Editing a minibinder against a MarR-family regulator

An arginine projects from a helix at one end of this binding site, offering a partner both a positive charge and a long stem to lean on. It belongs to a MarR-family transcriptional regulator from Microbacteriaceae, and the sequence here may be just one domain of that protein. Every structure and binding effect below is a computed estimate, and none has been measured.

Target: MLGLAAGFERRLGGVLDVNPTDMKAMEHLIQAGSLSPTELAGRLGISTAAATLVVDRLVEVGHVDRRPHPHDRRRVVVVPRPASVGRAMAELMPMIGGVARAADALTDAERAAVTRFLGEVREVYREAAAGPAGSGAAAEPPDGR

Starting binder: MKRTKREIKEEMRETIEEFVKVFEEIAFSGDREEGRELYEGFMRKLARLVYELTGNKEIALLLLDIGLER

Backbone model:
Amino acid sequence: MLGLAAGFERRLGGVLDVNPTDMKAMEHLIQAGSLSPTELAGRLGISTAAATLVVDRLVEVGHVDRRPHPHDRRRVVVVPRPASVGRAMAELMPMIGGVARAADALTDAERAAVTRFLGEVREVYREAAAGPAGSGAAAEPPDGR
Amino acid sequence: MKRTKREIKEEMRETIEEFVKVFEEIAFSGDREEGRELYEGFMRKLARLVYELTGNKEIALLLLDIGLER
């Protein structure tokens, strides 16, 4: 998955000429190499029937193929085409270059401030993604779990 | 020695090209663990290059968090 940012996902969708759901499917497929339709449905948080429609569309536009599962030929896996993977991955270069140029424009003091801010933001998001499993979400003084 | 930004960017391009090449070889296996390991290794290498390119550890760590979150 190329989940660097929502804006990057939109750019990739434009490059591959697919809607946002189909782009997320491509990201999961790139991360895994291949997925069954059921596995893809789980990754997308949608029904298997809906995932089948996503796969049908991606096959029609030429981004994926259905192939027999290598260990059980009665099962099917969805495999992204290398050309589509290459087109999507090529978009990483200009985006990273832009981030590097923005970083170069900062003074040392500004860089330190941005680094601290990003670190704090990352911690906020990490805590939220880990869930409320006994962390500080309930006003109780936790022991660091 | 890998101090110039152009050299780092060229290594990034090579890293991306290698990922696509190996991805093509693995895609036919259907092995979810092998595919996941390839992607995770790629993301970690990319993050190290981003750290070297930007001089910013938190940008590199953010890339890892986004890329590996699912």

The binder has 70 residues in three helices. Its third helix meets that arginine, R122, while the first two cover a greasy stretch of the target that includes M89, L92, M93 and I96 and reach across to target residues I30 through G33. A script chooses the edits, always applying them to the best design so far, which we'll call the parent sequence.

We begin with Y39F, which is predicted to bind worse than the parent sequence. The tyrosine on the binder's second helix rests against target Q31, and with phenylalanine there the model finds no convincing placement for the binder. Only a hydroxyl has been removed. It may suit the polar surroundings of the glutamine, though the starting contacts show no hydrogen bond to confirm that.

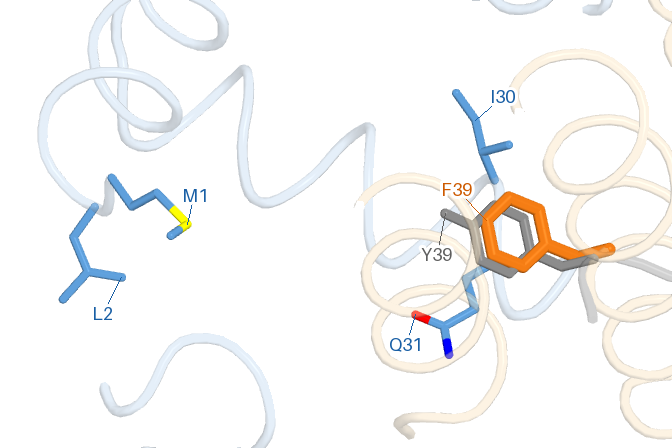
Y39F beside target I30 and Q31, with the old side chain in gray, the new one in orange and target residues in blue. Dashes in these pictures mark polar contacts in a single prediction; some don't hold up in repeat predictions, and the text doesn't count them.

K5Y+R13K+E24L+Y39N also scores below the parent sequence. The edits take away the K5 that pairs with target D104, the E24 that lies on target P82 and the ring beside target Q31. The complex becomes too uncertain to read new contacts from, and no single edit can be blamed.

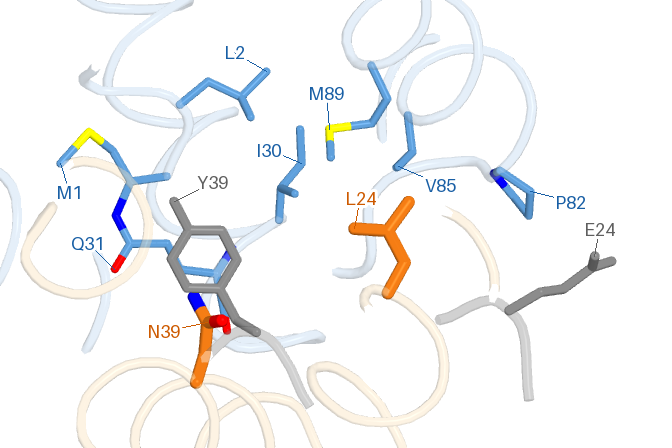
Y39N and E24L laid onto the earlier design's pose, near target I30, Q31, P82 and V85.

For K5M+R13W+G30I+T54I, the predicted effect is negative. Methionine cannot keep K5's salt bridge to target D104, and isoleucine adds bulk where T54 meets target A100. Binder R13 and G30 were only grazing the target. Again there is no trustworthy pose, so the cause stays open.

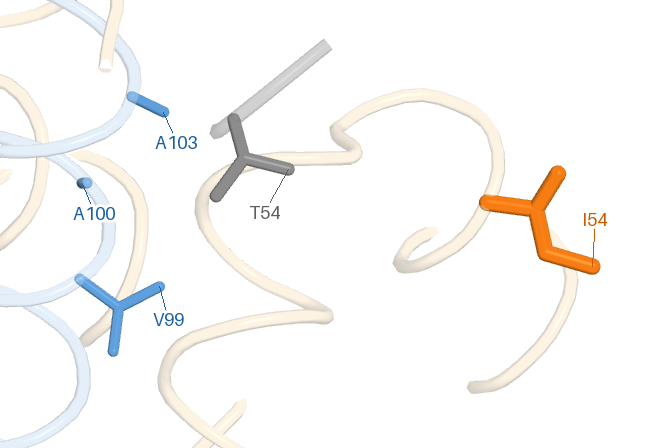
T54I laid onto the earlier design's pose, beside target V99, A100 and A103.

R32Q is more likely to bind, by the model. The arginine on the second helix formed a salt bridge with target E39, but also sat near the positive charge of target R43. Glutamine hydrogen bonds to E39 and to the backbone of target S34, and the binder's G30 backbone finds S34 too. A neutral side chain plausibly wins by keeping a polar link without the repulsion. R32Q joins the parent sequence.

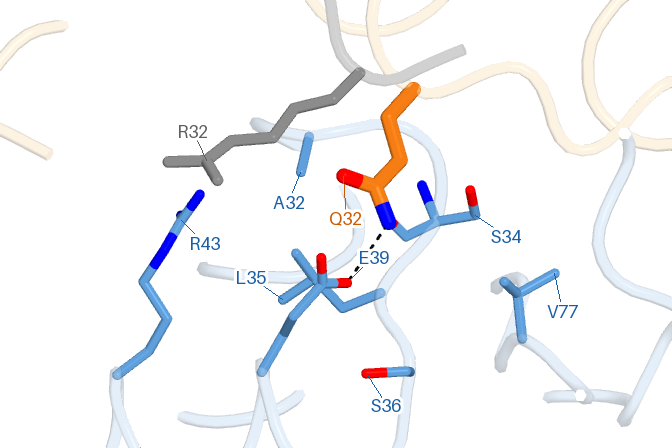
R32Q with target S34, E39 and R43.

Q32H, at the same position, scores below the new parent sequence. Histidine only brushes target A32 and S34, and the hydrogen bonds from binder positions 30 and 32 disappear. Removing the arginine's charge seems to be just part of the story, with glutamine's flexible amide reaching partners that a rigid ring misses. Glutamine stays.

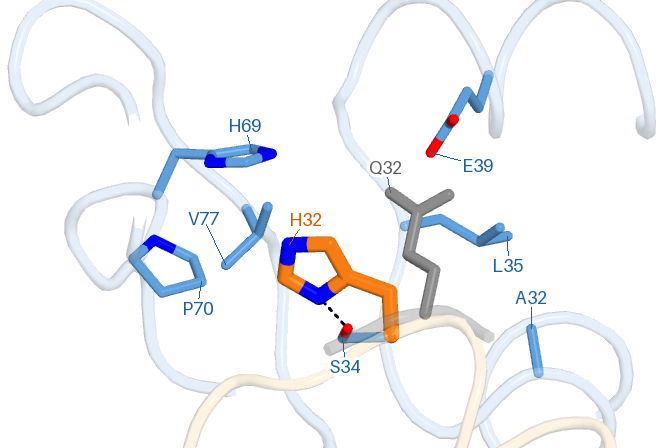
Q32H among target A32, S34 and E39.

G35S+L63F+I66F is predicted to bind better. Serine settles against target A32, which glycine hardly reached, and the neighboring binder R36 gains a backbone hydrogen bond with target Q31. On the third helix, two residues that had little contact become engaged: F63 lies on target M95 and I96, and F66 on target A5 and F8. The rings probably fill hydrophobic space the smaller residues left open, although the credit belongs to the set. All three edits are kept.

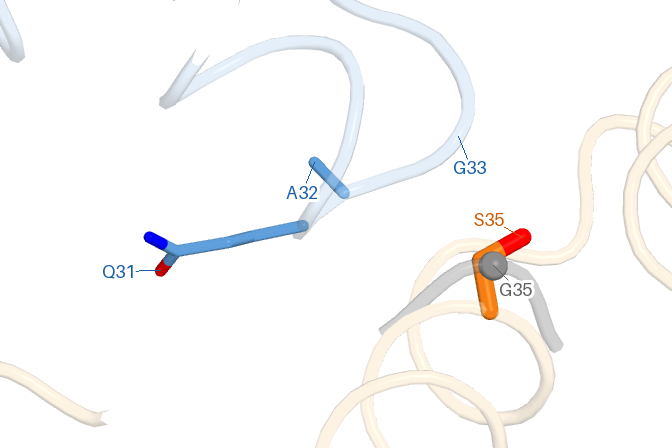
G35S next to target Q31, A32 and G33.

The predicted effect of M43F+G67M is positive. Neither old residue did much at the interface, whereas F43 on the second helix and M67 on the third both press against target L92. Covering a leucine with nonpolar side chains is a reasonable source of the gain, despite lost contacts with target G86 and V99. The pair goes into the parent sequence.

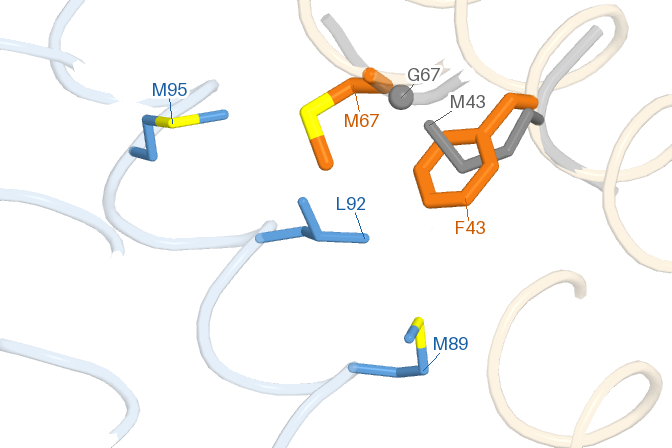
G67M and M43F around target M89, L92 and M95.

F23L+A27S+S29T+N56S scores about level with the parent sequence. On the first helix, F23 spanned target I30, G33, P80 and V85, while leucine touches P82 and V85. S27 and T29 contribute little contact, and S56 gives up the asparagine's hydrogen bond to target T115. The binder shifts, picking up target G86 and V77 as its F19 leaves target I30 and M89. The trades may simply cancel, and the edits are not adopted.

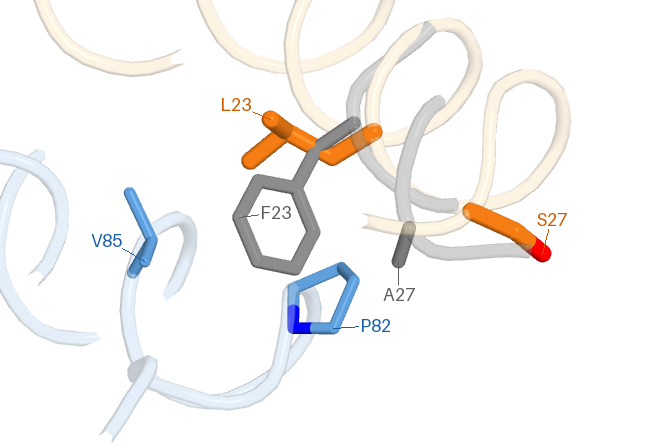
F23L and A27S near target P82 and V85, with the old binder laid onto the new pose.

E24K+S35N+E58Y leaves predicted binding roughly unchanged. Lysine lies on target P82 as glutamate did, and N35 moves its hydrogen bonding from the backbone of target A32 to that of I30 and Q31. Y58 loses the salt bridge to target R122 but adds packing on target L118, while binder D65 gains a salt bridge to target R126. Those gains may offset the loss. The parent sequence remains as it was.

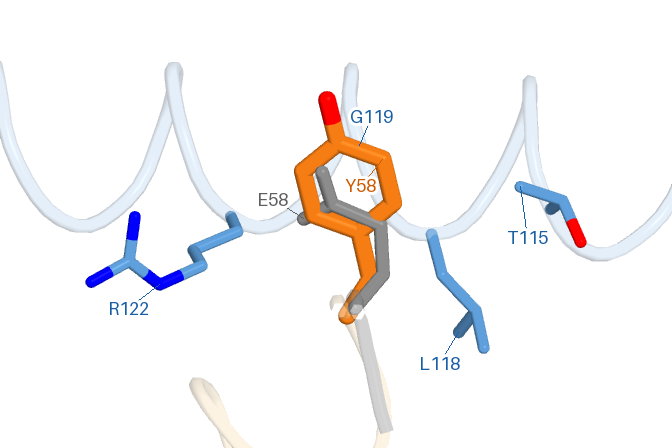
E58Y beside target T115, L118, G119 and R122.

E58L+L62F is less likely to bind, by the model. Both new side chains reach target L118, and F62 still leans on target R122, but E58's salt bridge to that arginine is gone. The lost charge pair is a tempting explanation, yet the design with Y58 lost it without a net penalty. That design may have compensated better, or F62 may be the trouble here.

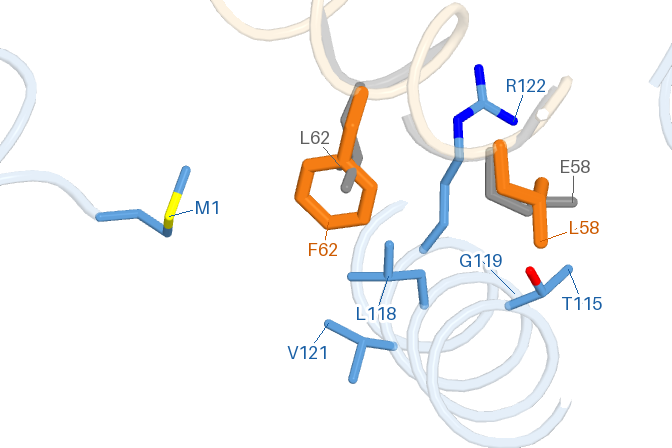
E58L and L62F near target T115, L118, G119 and R122.

M12A+L53R+D65S is predicted to bind worse. Alanine keeps contact with target M93 but no longer reaches I96, and serine drops D65's salt bridge to target R122. R53 does form a salt bridge with target D104, but binder K5 loses its own, so the acid has merely changed partners. That exchange presumably does not repay what the shorter side chains give up.

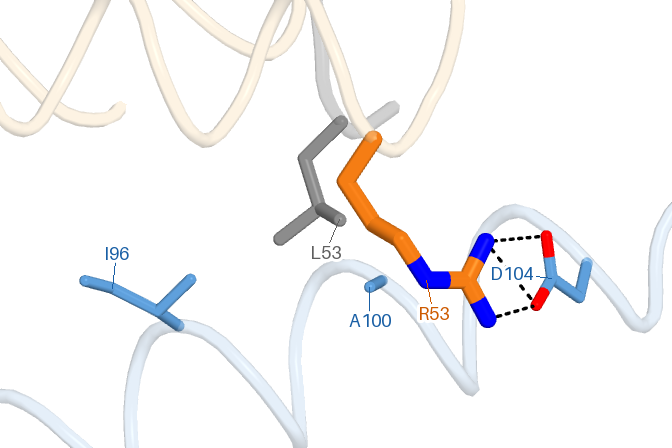
L53R with target I96, A100 and D104.

M12F+I16L+F42L+L61M scores far below the parent sequence. Binder M12, I16 and F42 together covered target M89, L92, M93 and I96, and L61 rested on target R122. After the edits, the model cannot place the binder reliably. Every replacement is still hydrophobic, which suggests that shape matters on this surface as well as greasiness.

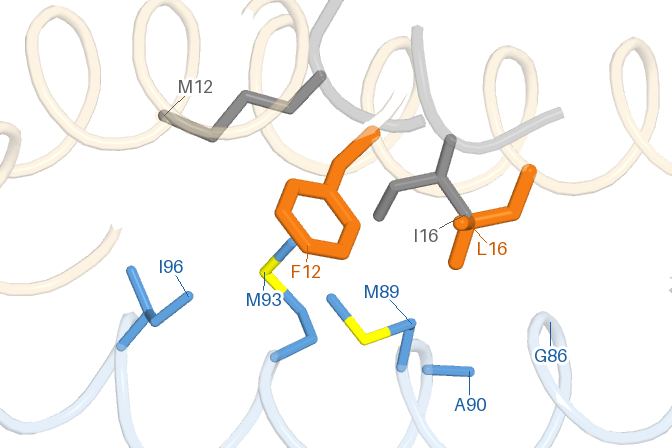
I16L and M12F near target M89, M93 and I96.

With F42N+F63L, the predicted effect is strongly negative. The ring on target M89 and L92 becomes a small polar amide, the ring on target M95 and I96 reverts to leucine, and no dependable pose remains. Both designs that replace F42 fall steeply, making it a suspect, though neither changes it alone.

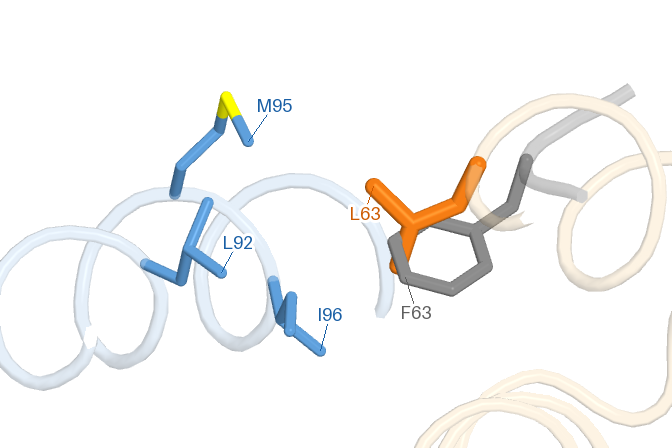
F63L beside target L92, M95 and I96.

R13E+V20F is much less likely to bind, by the model. E13 sits against target M93, which arginine only skimmed, and F20 trades valine's contact with target V85 for G86 while staying on P82. These contacts do not explain so large a drop. The ring may be too bulky there, or the charge reversal unfavorable.

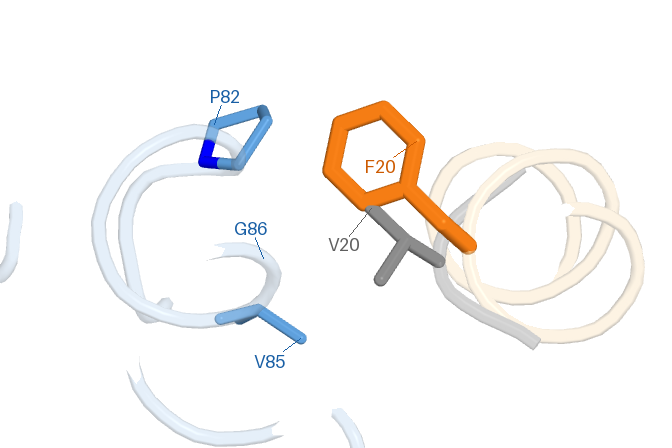
V20F with target P82, V85 and G86.

K9F scores about the same as the parent sequence. The lysine on the first helix scarcely touched target M93, whereas phenylalanine lies across M93 and G97, where the lack of a side chain leaves room for a ring. Binder R13 also settles on M93. The extra contact brings no clear predicted gain, so the edit is set aside.

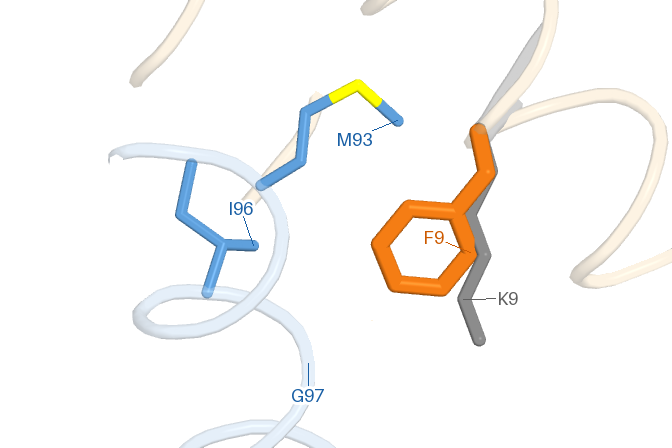
K9F near target M93, I96 and G97.

K9F+F23N+A27S+S29T is predicted to bind better. F9 again covers target M93 and G97. N23 exchanges the ring's broad packing for a hydrogen bond to the backbone of target I30. S27 now nestles against target G33 and V79 and hydrogen bonds to target R67, while T29 stays at the fringe. Binder S35 adds bonds to the backbone of target Q31 and G33. F23N is the only edit not tried before, and it may let this polar network form, but it is never tested alone. All four edits are kept.

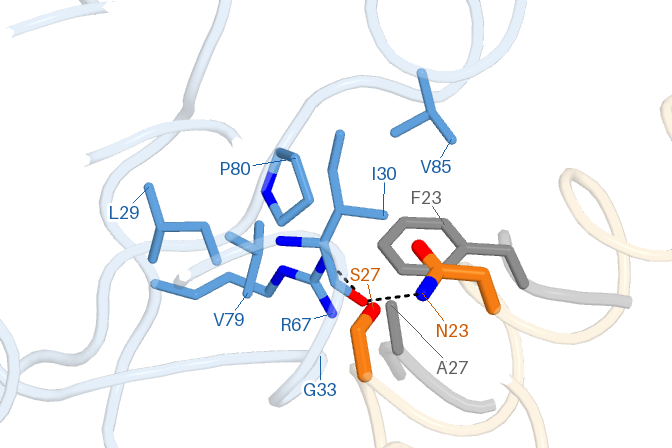
F23N and A27S among target I30, G33, R67 and V79.

That design is the best overall, with a confidently modelled interface and far better predicted binding than the start.

Final binder: MKRTKREIFEEMRETIEEFVKVNEEISFTGDQEESRELYEGFFRKLARLVYELTGNKEIALLFLDFMLER

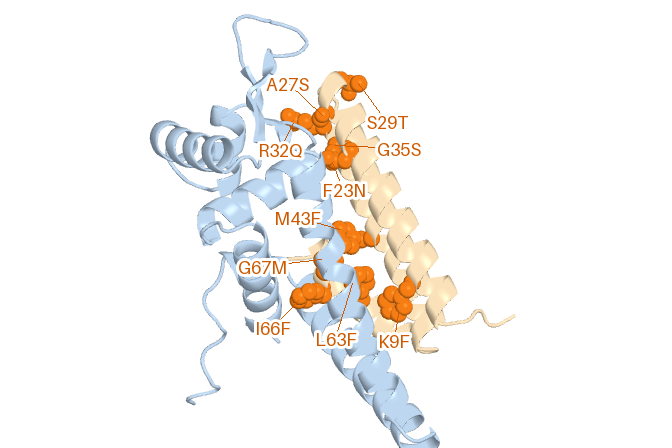
The final complex, with the target in pale blue, the binder in pale orange and side chains that differ from the start as orange spheres.

The predictions favor well-fitted nonpolar cover over target M89, L92, M93, M95 and I96. Binder M12, I16, F19 and F42 supply it from the start, and F43, F63 and M67 extend it, with F66 reaching the target's N-terminal helix. Around target I30 through S34, they favor neutral side chains that hydrogen bond to the backbone: N23, Q32 and S35 on the binder, with S27 bonding to target R67 and Y39 resting on Q31. The evidence is cleanest for Q32 and Y39, where single edits isolate the preference.

The best design also keeps binder E58 and D65 against target R122, and K5 against target D104, though none is shown to be essential on its own. The predictions argue against arginine or histidine at binder position 32, against removing the Y39 hydroxyl and, less directly, against reshaping the hydrophobic center or enlarging V20. More contact is not always rewarded, as K9F alone shows.